# Stepwise mutation of a minibinder against a GNAT family N-acetyltransferase

The target was a GNAT family N-acetyltransferase.

Target sequence: MNLAIRDAKLQDTEFILSGIRDIFRIEKCVFSDRVYRERKKFTKNAIKNKQVRVVIEENKPIGFSWFRISDLTPFGLDYGKWSRKYCWISFVYVVKGYRNQGIGSLLYDDIMKICKKKGIKQIMLDVFTVNKKSTRFHEKIGFKPLLGIFTMRAR

Starting binder sequence: MLEALYRQYLRAIDRIGREEGYSPEKVRKKKEELRKAKERLKEDYPKGLSSPRARNETYDAFQSVIDD

Backbone model:
Amino acid sequence: MNLAIRDAKLQDTEFILSGIRDIFRIEKCVFSDRVYRERKKFTKNAIKNKQVRVVIEENKPIGFSWFRISDLTPFGLDYGKWSRKYCWISFVYVVKGYRNQGIGSLLYDDIMKICKKKGIKQIMLDVFTVNKKSTRFHEKIGFKPLLGIFTMRAR
Amino acid sequence: MLEALYRQYLRAIDRIGREEGYSPEKVRKKKEELRKAKERLKEDYPKGLSSPRARNETYDAFQSVIDD
Repeated sequence: MNLAIRDAKLQDTEFILSGIRDIFRIEKCVFSDRVYRERKKFTKNAIKNKQVRVVIEENKPIGFSWFRISDLTPFGLDYGKWSRKYCWISFVYVVKGYRNQGIGSLLYDDIMKICKKKGIKQIMLDVFTVNKKSTRFHEKIGFKPLLGIFTMRAR
Repeated sequence: MLEALYRQYLRAIDRIGREEGYSPEKVRKKKEELRKAKERLKEDYPKGLSSPRARNETYDAFQSVIDD
């Protein structure tokens, strides 16, 4: 398998949107015409700001990552053990049929290399712990929980 | 949390406006776009930012105002 990763170009806009639509479908979220138009605008802005990377196989895009460098306190929290500047990941997506072949890990490795080059020492994302497949995958590649909300039944 | 994030981005617009030399009109326009984005997010997520999807959609929407 001969793969390359590059910055997204405006020509990749519809591919990225199709991946986001697929993510919304999996998560049972509505992807209305208004959401499509908003996401298209967000996608073009993100591409312009070099926040989207695309993985290519034989001139065909098969996945993407979307991330940014942030200096805003996560979730508005004033206290925590995080870097003043950090990388926030919004999406890592691989087309159905190419999953479970290490391509997601390649996209995370690409993000890590970019962060290292920029002196960014911390990478963050958001997942509910009830999503065990996603949690297990992210822990395997090196993510550790940062915040938690615990619950029990009052019985 | 939507309001807390919104206030953070209002401050970010002011900071970036000073750093980049935005006109007062450009600052006002970006804040109005941020307000509109917040209202759309309230419609889309009436239970607030209770899921990773809702939170990421908020971050992407607010960041897009900054980046535009």

All structures and binding outcomes reported here were predicted by computation, and none was measured.

## Step 1

The Leu5→Phe/Asp44→Asn/Arg53→Tyr variant was set against the starting binder, and its predicted binding was far inferior. Binder Tyr53 reached target Ile23 and Phe91 but gave up the arginine's salt bridge to Glu27. Binder Asn44 hydrogen-bonded to target Arg34 where aspartate had formed a salt bridge, and Phe5 in helix 1 made fuller contact with target Phe75. The added packing probably failed to repay the lost charge pairs. The starting binder remained the working design.

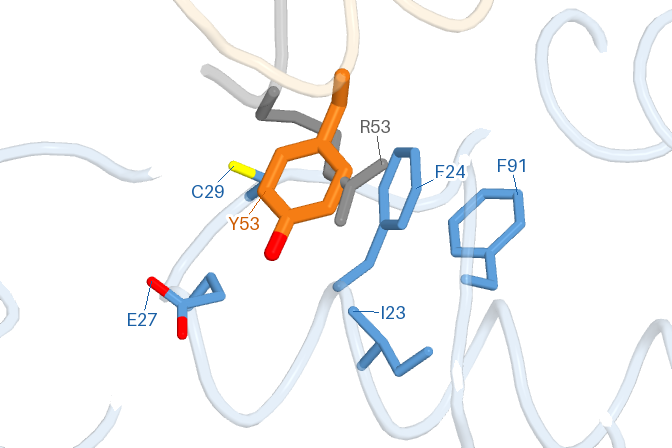
Arg53→Tyr, with the old side chain in gray, the new one in orange and target Ile23, Phe24, Glu27, Cys29 and Phe91 in blue. Throughout, dashed lines are the polar contacts of just the one model drawn; the text goes by what most predictions agree on, which may be fewer bonds.

## Step 2

According to the prediction, the Gln8→Leu/Glu57→Phe variant bound far worse than the working design, and it was dropped. Binder Gln8 in helix 1 had hydrogen-bonded to the backbone of target Thr73, while Glu57 in helix 3 had touched target Phe24 and paired with Arg39. Neither replacement can form those polar bonds, but the variant could not be placed reliably, so its contacts were unknown.

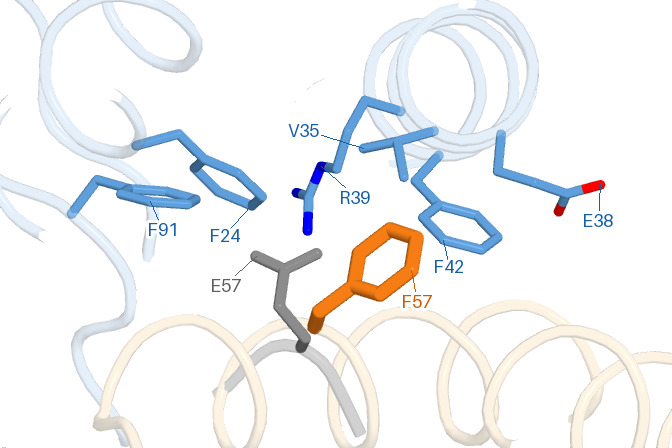
Glu57→Phe with target Phe24, Arg39, Phe42 and Phe91.

## Step 3

Predicted binding after Asp60→Asn/Gln63→Leu/Asp68→Glu was far worse than that of the working design, which was kept. In binder helix 3, Asn60 hydrogen-bonded to target Arg39 and Ser90 but lost the Arg39 salt bridge and the Trp66 contact. Binder Leu63 reached target Leu72, and the terminal Glu68 paired with target Lys41. Neutralizing position 60 plausibly outweighed these gains, although that mutation was not isolated.

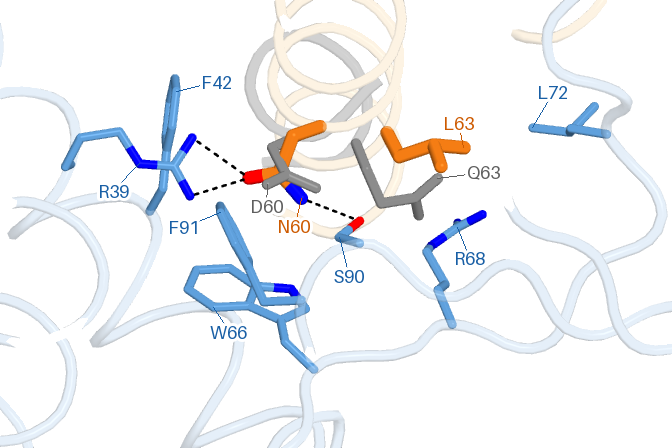
Asp60→Asn/Gln63→Leu with target Arg39, Trp66, Arg68, Leu72 and Ser90.

## Step 4

Compared with the working design, the Tyr9→Met/Arg15→Tyr variant had far inferior predicted binding and was discarded. In binder helix 1, Met9 rested against target Leu72 as tyrosine had. Binder Tyr15 found no lasting partner, whereas arginine had formed a salt bridge with target Asp71. That loss may have contributed, as may the exchange of a broad ring for a flexible chain at position 9.

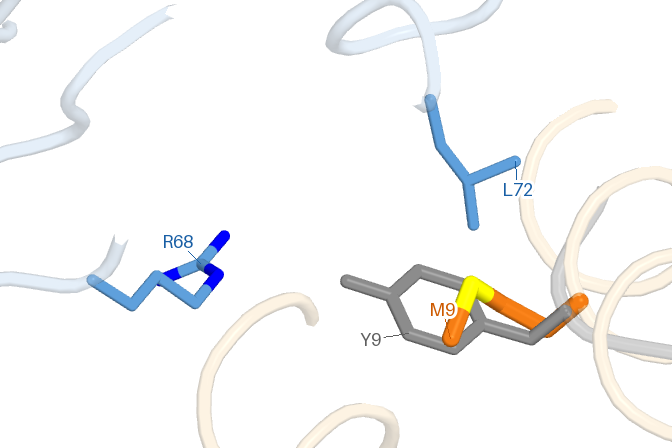
Tyr9→Met with target Arg68 and Leu72.

## Step 5

The Glu57→Ile/Tyr59→Gln/Asp68→Ser variant was predicted to bind far worse than the working design and was not retained. Binder Ile57 touched target Phe24 and Cys29 but could not pair with Arg39. Binder Gln59 only grazed target Trp88, where tyrosine had lain against Arg68, Phe75 and Trp88. The binder's last residue stayed peripheral, so lost charge at position 57 and lost nonpolar contact at 59 were the likelier causes.

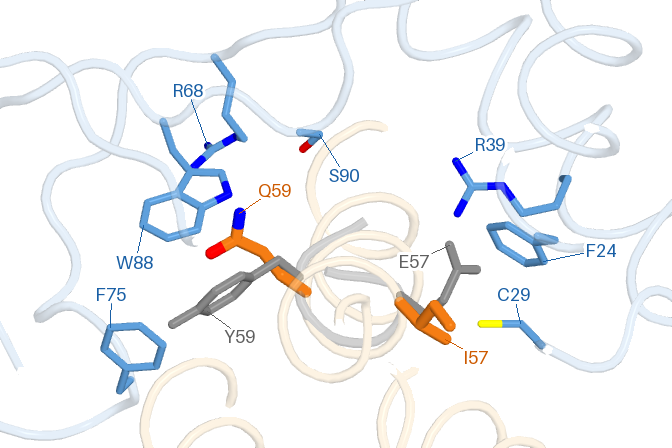
Glu57→Ile/Tyr59→Gln with target Phe24, Arg39, Phe75 and Trp88.

## Step 6

Modelled binding after Pro52→Lys/Gln63→Leu/Ser64→Thr was worse than that of the working design, which stood. Near the start of binder helix 3, proline had fitted against target Asp126, Val127 and Phe128; lysine touched only Asp126, without a salt bridge. Binder Thr64 remained beside target Phe42 and Asn45 but lacked serine's hydrogen bonds to Asn45. The contact that binder Leu63 added with target Leu72 apparently did not compensate.

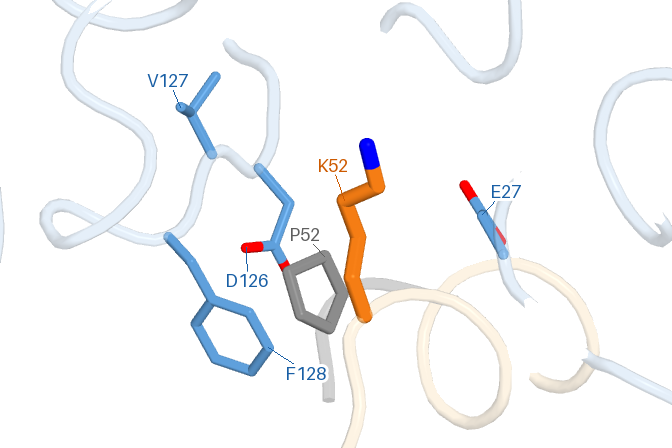
Pro52→Lys with target Glu27, Asp126, Val127 and Phe128.

## Step 7

The Met1→Ile/Arg55→Lys variant was set against the working design, showed inferior computed binding and was dropped. Both new binder residues still touched target Phe75, and Lys55 in helix 3 preserved the salt bridge to target Asp126. The contacts therefore did not explain the decline.

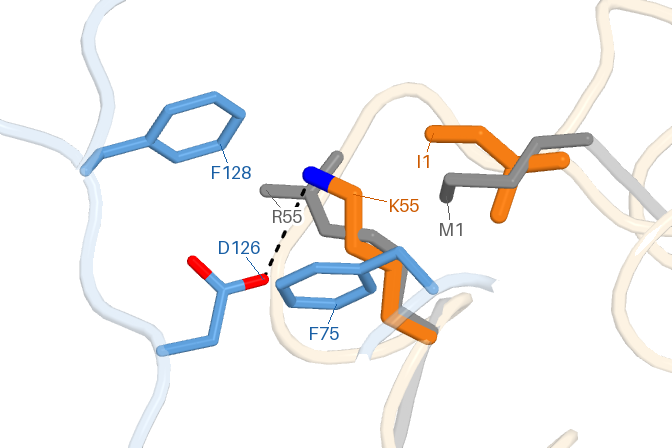
Met1→Ile/Arg55→Lys with target Phe75, Asp126 and Phe128.

## Step 8

According to the prediction, the Pro52→Leu/Ser64→Glu/Asp67→Ser variant bound far worse than the working design, which was retained. Binder Leu52 kept proline's partners, and Glu64 still met target Phe42 and Asn45. Near the end of binder helix 3, Ser67 lost aspartate's contacts with target Asn49 and Gln51. Proline often stabilizes the first turn of a helix, so its removal may also have carried a cost.

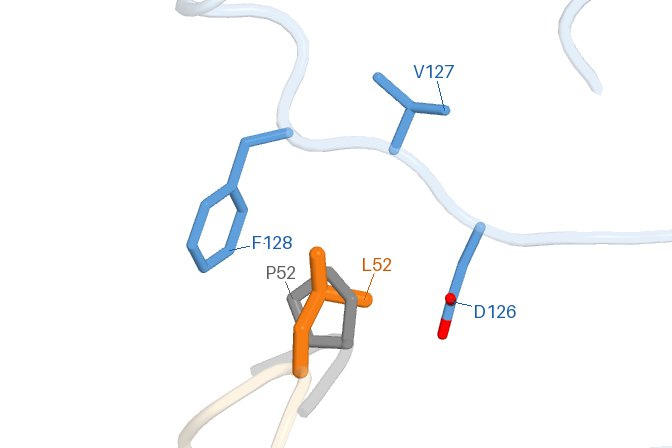
Pro52→Leu with target Asp126, Val127 and Phe128.

## Step 9

Predicted binding after Arg15→Met/Asn56→Arg/Ser64→Asn fell far below that of the working design, and the mutations were discarded. Binder Met15 lost the salt bridge to target Asp71. In helix 3, binder Arg56 paired with target Asp126 but abandoned asparagine's contacts with Trp88 and Ser90, suggesting that a long side chain suited this site poorly. Binder Asn64 stayed in touch with target Phe42 and Asn45.

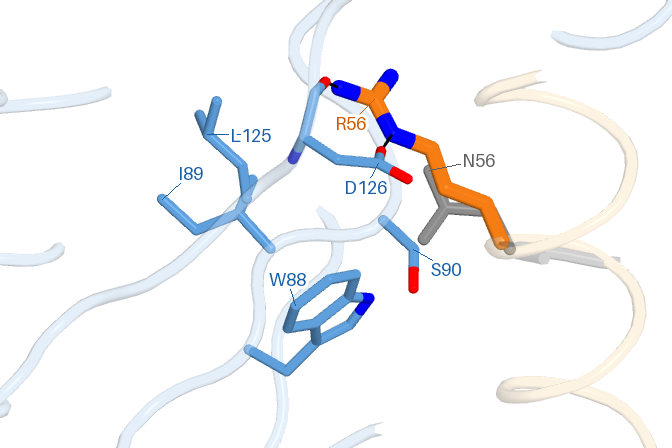
Asn56→Arg with target Trp88, Ser90 and Asp126.

## Step 10

The Tyr59→Leu/Ser64→Tyr variant was set against the working design, and its predicted binding was superior. Binder Leu59 held on to target Phe75 and Trp88 while giving up the Arg68 contact and the hydrogen bond to the Phe75 backbone. Binder Tyr64 traded serine's hydrogen bonds for broader contact across target Lys41, Phe42 and Asn45. Binder Leu5 and Leu49 also settled against target Phe75.

A leucine cluster around that aromatic ring and a larger side chain on the target helix plausibly improved packing, although neither mutation could be credited alone. This variant became the working design.

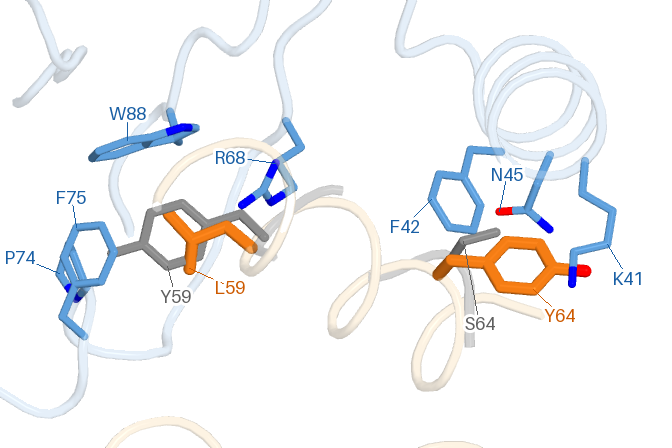
Tyr59→Leu/Ser64→Tyr with target Lys41, Phe42, Asn45, Phe75 and Trp88.

## Step 11

The Pro52→Leu/Arg55→Met variant was predicted to bind far worse than the new working design and was dropped. Binder Leu52 again matched proline's contacts. Binder Met55 lay against target Phe75, Trp88 and Asp126 but formed no salt bridge, and binder Leu49 and Ser51 lost their contacts. The missing charge, a disturbance of the loop before helix 3, or both could have been responsible.

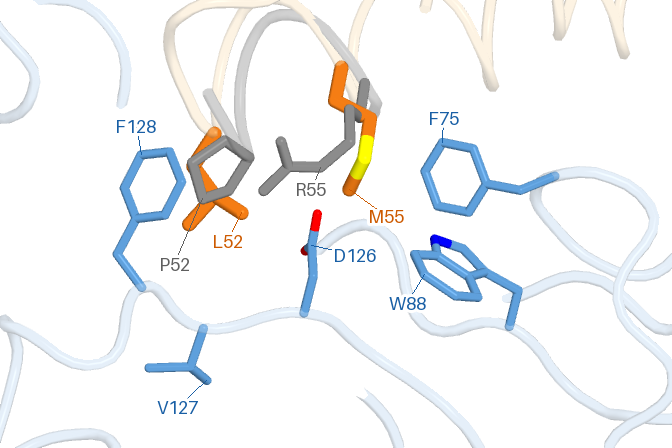
Pro52→Leu/Arg55→Met with target Phe75, Trp88, Asp126 and Phe128.

## Step 12

Computed binding after Arg40→His/Ser51→Thr/Thr58→Ala was better than that of the working design. In binder helix 2, Arg40 had paired with target Glu38 but lay close to the likewise positive target Arg34. Histidine, usually neutral, hydrogen-bonded to Glu38 and still touched Arg34, which gained a salt bridge from binder Glu43.

Binder Thr51 contacted target Phe128 as serine had, and position 58 had no persistent target contact in either form. Reduced repulsion was a plausible explanation, but alanine's preference for helices may also have helped. All three mutations were carried into the working design.

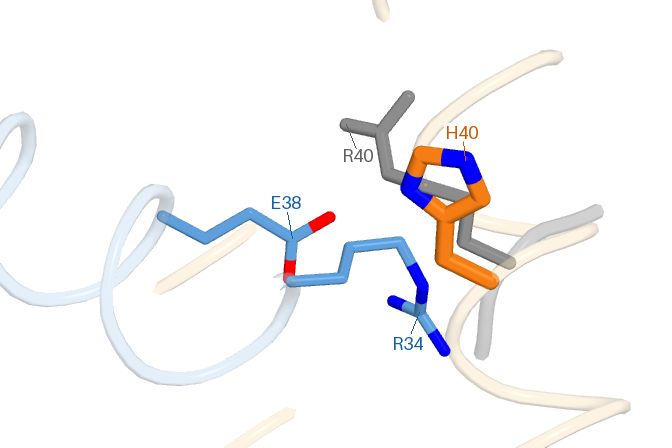
Arg40→His with target Arg34 and Glu38.

## Step 13

Set against the updated working design, the Leu5→Phe/Tyr45→Asn/Arg55→Val variant had far inferior predicted binding and was discarded. Binder Val55 touched target Phe128 but lost Phe75 and the Asp126 salt bridge. Binder Phe5 extended to target Pro74, while Asn45 in the binder's loop lost tyrosine's faint contacts with target Phe24 and Cys29. As in step 11, removal of Arg55 was a probable contributor.

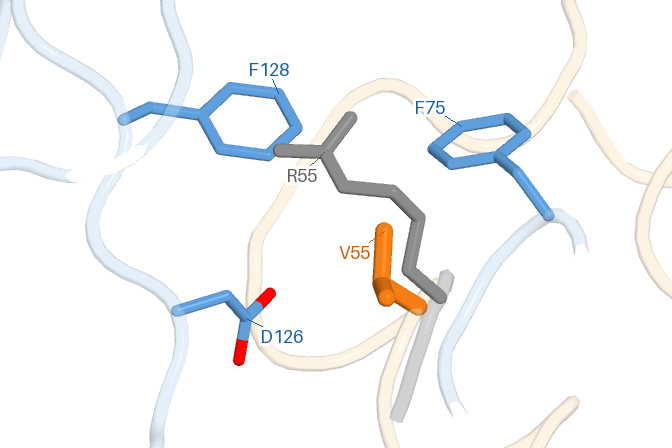
Arg55→Val with target Phe75, Asp126 and Phe128.

## Step 14

According to the prediction, the Leu5→Met/Ala12→Ile/Glu57→Asp variant bound worse than the working design, which was kept. Each binder position retained its target partners: Met5 met Phe75, Ile12 met Leu72, and Asp57 met Phe24 and Arg39. However, the salt bridge from binder Arg15 to target Asp71 disappeared, perhaps because the bulkier Ile12 shifted helix 1.

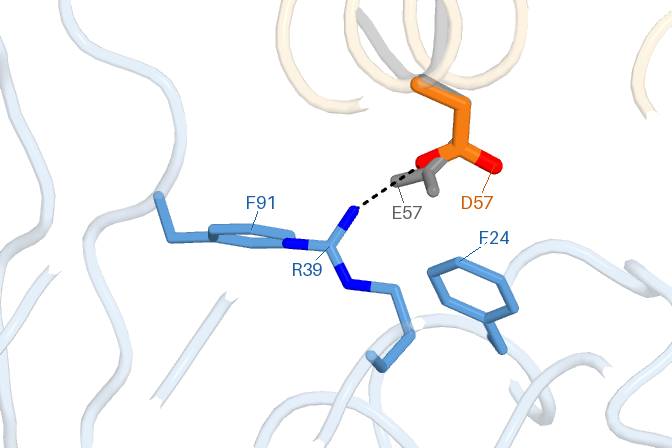
Glu57→Asp with target Phe24, Arg39 and Phe91.

## Step 15

Modelled binding after Asn56→Leu/Glu57→Asp/Tyr64→Phe was far worse than that of the working design, and the variant was dropped. Binder Leu56 stayed against target Ser90 but lost asparagine's hydrogen bonds to Trp88 and Ser90. Binder Asp57 kept its salt bridge but left target Phe24, while binder Phe64 reproduced tyrosine's contacts. A nonpolar side chain facing polar groups on the target strand seemed the likeliest liability.

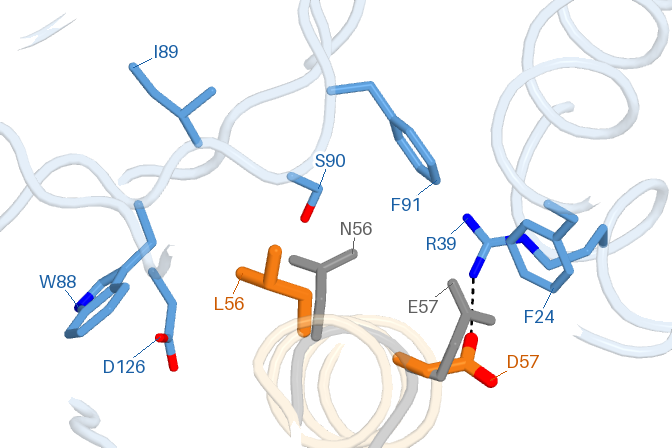
Asn56→Leu/Glu57→Asp with target Phe24, Arg39, Trp88 and Ser90.

## Step 16

The Leu49→Arg/Arg55→Leu variant was compared with the working design, and its predicted binding was inferior, so it was not retained. Arg49 in the binder's loop lost leucine's contact with target Phe75. Binder Leu55 still touched that ring but could not pair with target Asp126. The relocated positive charge found no stable target partner, and both losses may have mattered.

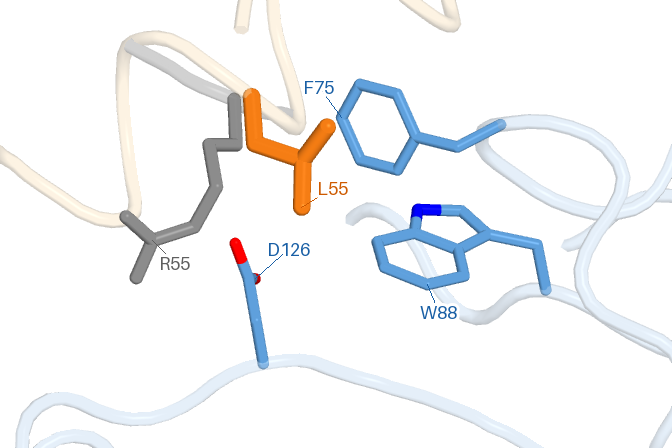
Arg55→Leu with target Phe75, Trp88 and Asp126.

## Step 17

The Arg53→Val/Arg55→Lys/Glu57→Val variant was predicted to bind far worse than the working design, which stood. Both binder valines touched target Phe24, but the salt bridges to target Glu27 and Arg39 were gone. Binder Lys55 still paired with target Asp126, while hydrogen bonds from binder Asn56 and Asp60 to target Ser90 lapsed. As in steps 1 and 5, nonpolar contact here appeared a poor substitute for charge pairing.

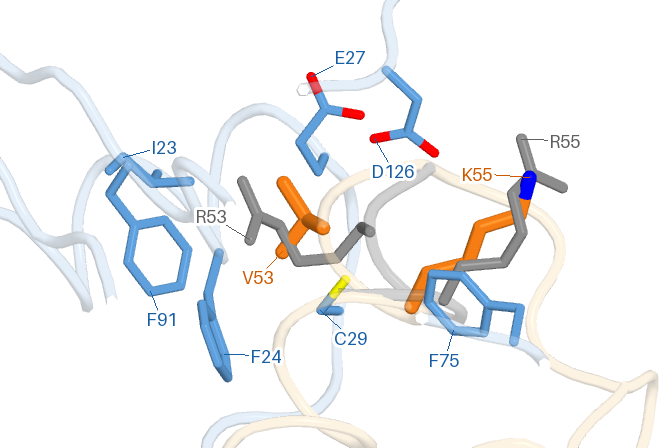
Arg53→Val/Arg55→Lys with target Phe24, Glu27, Phe75 and Asp126.

## Step 18

Predicted binding after Glu57→Asp/Ile66→Leu/Asp68→Val was about on par with that of the working design, which was left unchanged. Binder Asp57 lost contact with target Phe24 but maintained the Arg39 salt bridge. Near the binder's C terminus, Leu66 and Val68 only brushed target Leu72 and Asn45, respectively. A shorter acid thus seemed tolerable at position 57, pointing to the accompanying mutations as the larger problem in steps 14 and 15.

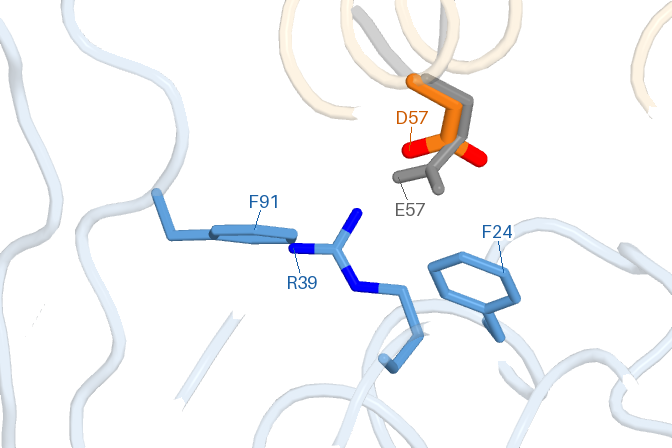
Glu57→Asp with target Phe24, Arg39 and Phe91.

## Final design and target preferences

The best design came from step 12 and carried Arg40→His/Ser51→Thr/Thr58→Ala/Tyr59→Leu/Ser64→Tyr. It was predicted to bind far better than the starting binder, and its interface was modelled with confidence.

Final binder sequence: MLEALYRQYLRAIDRIGREEGYSPEKVRKKKEELRKAKEHLKEDYPKGLSTPRARNEALDAFQYVIDD

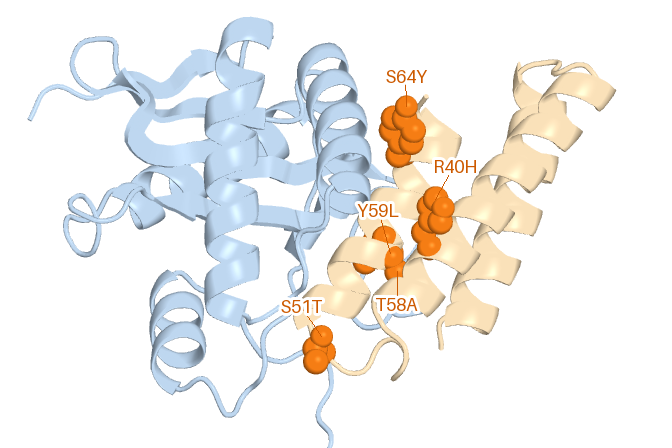
The final complex, with the target in pale blue, the binder in pale orange and side chains that differ from the start as orange spheres.

Because mutations always came in groups, preferences at single positions remained inferences. The predictions favored a charged and polar face on binder helix 3: arginines at 53 and 55 for target Glu27 and Asp126, acids at 57 and 60 for target Arg39, and asparagine at 56 for target Trp88 and Ser90. Proline was preferred at 52, beside target Phe128.

Around this center, the predictions favored leucines at binder positions 5, 49 and 59 against target Phe75, and tyrosine at 64 across target Lys41, Phe42 and Asn45. They also favored keeping binder Arg15 opposite target Asp71 and placing a largely neutral, hydrogen-bonding residue at binder position 40, near target Arg34.

The main change to avoid was trading the salt bridges or hydrogen bonds of binder positions 53, 55, 56 and 57 for hydrophobic contact, since every variant that did so was predicted to bind worse.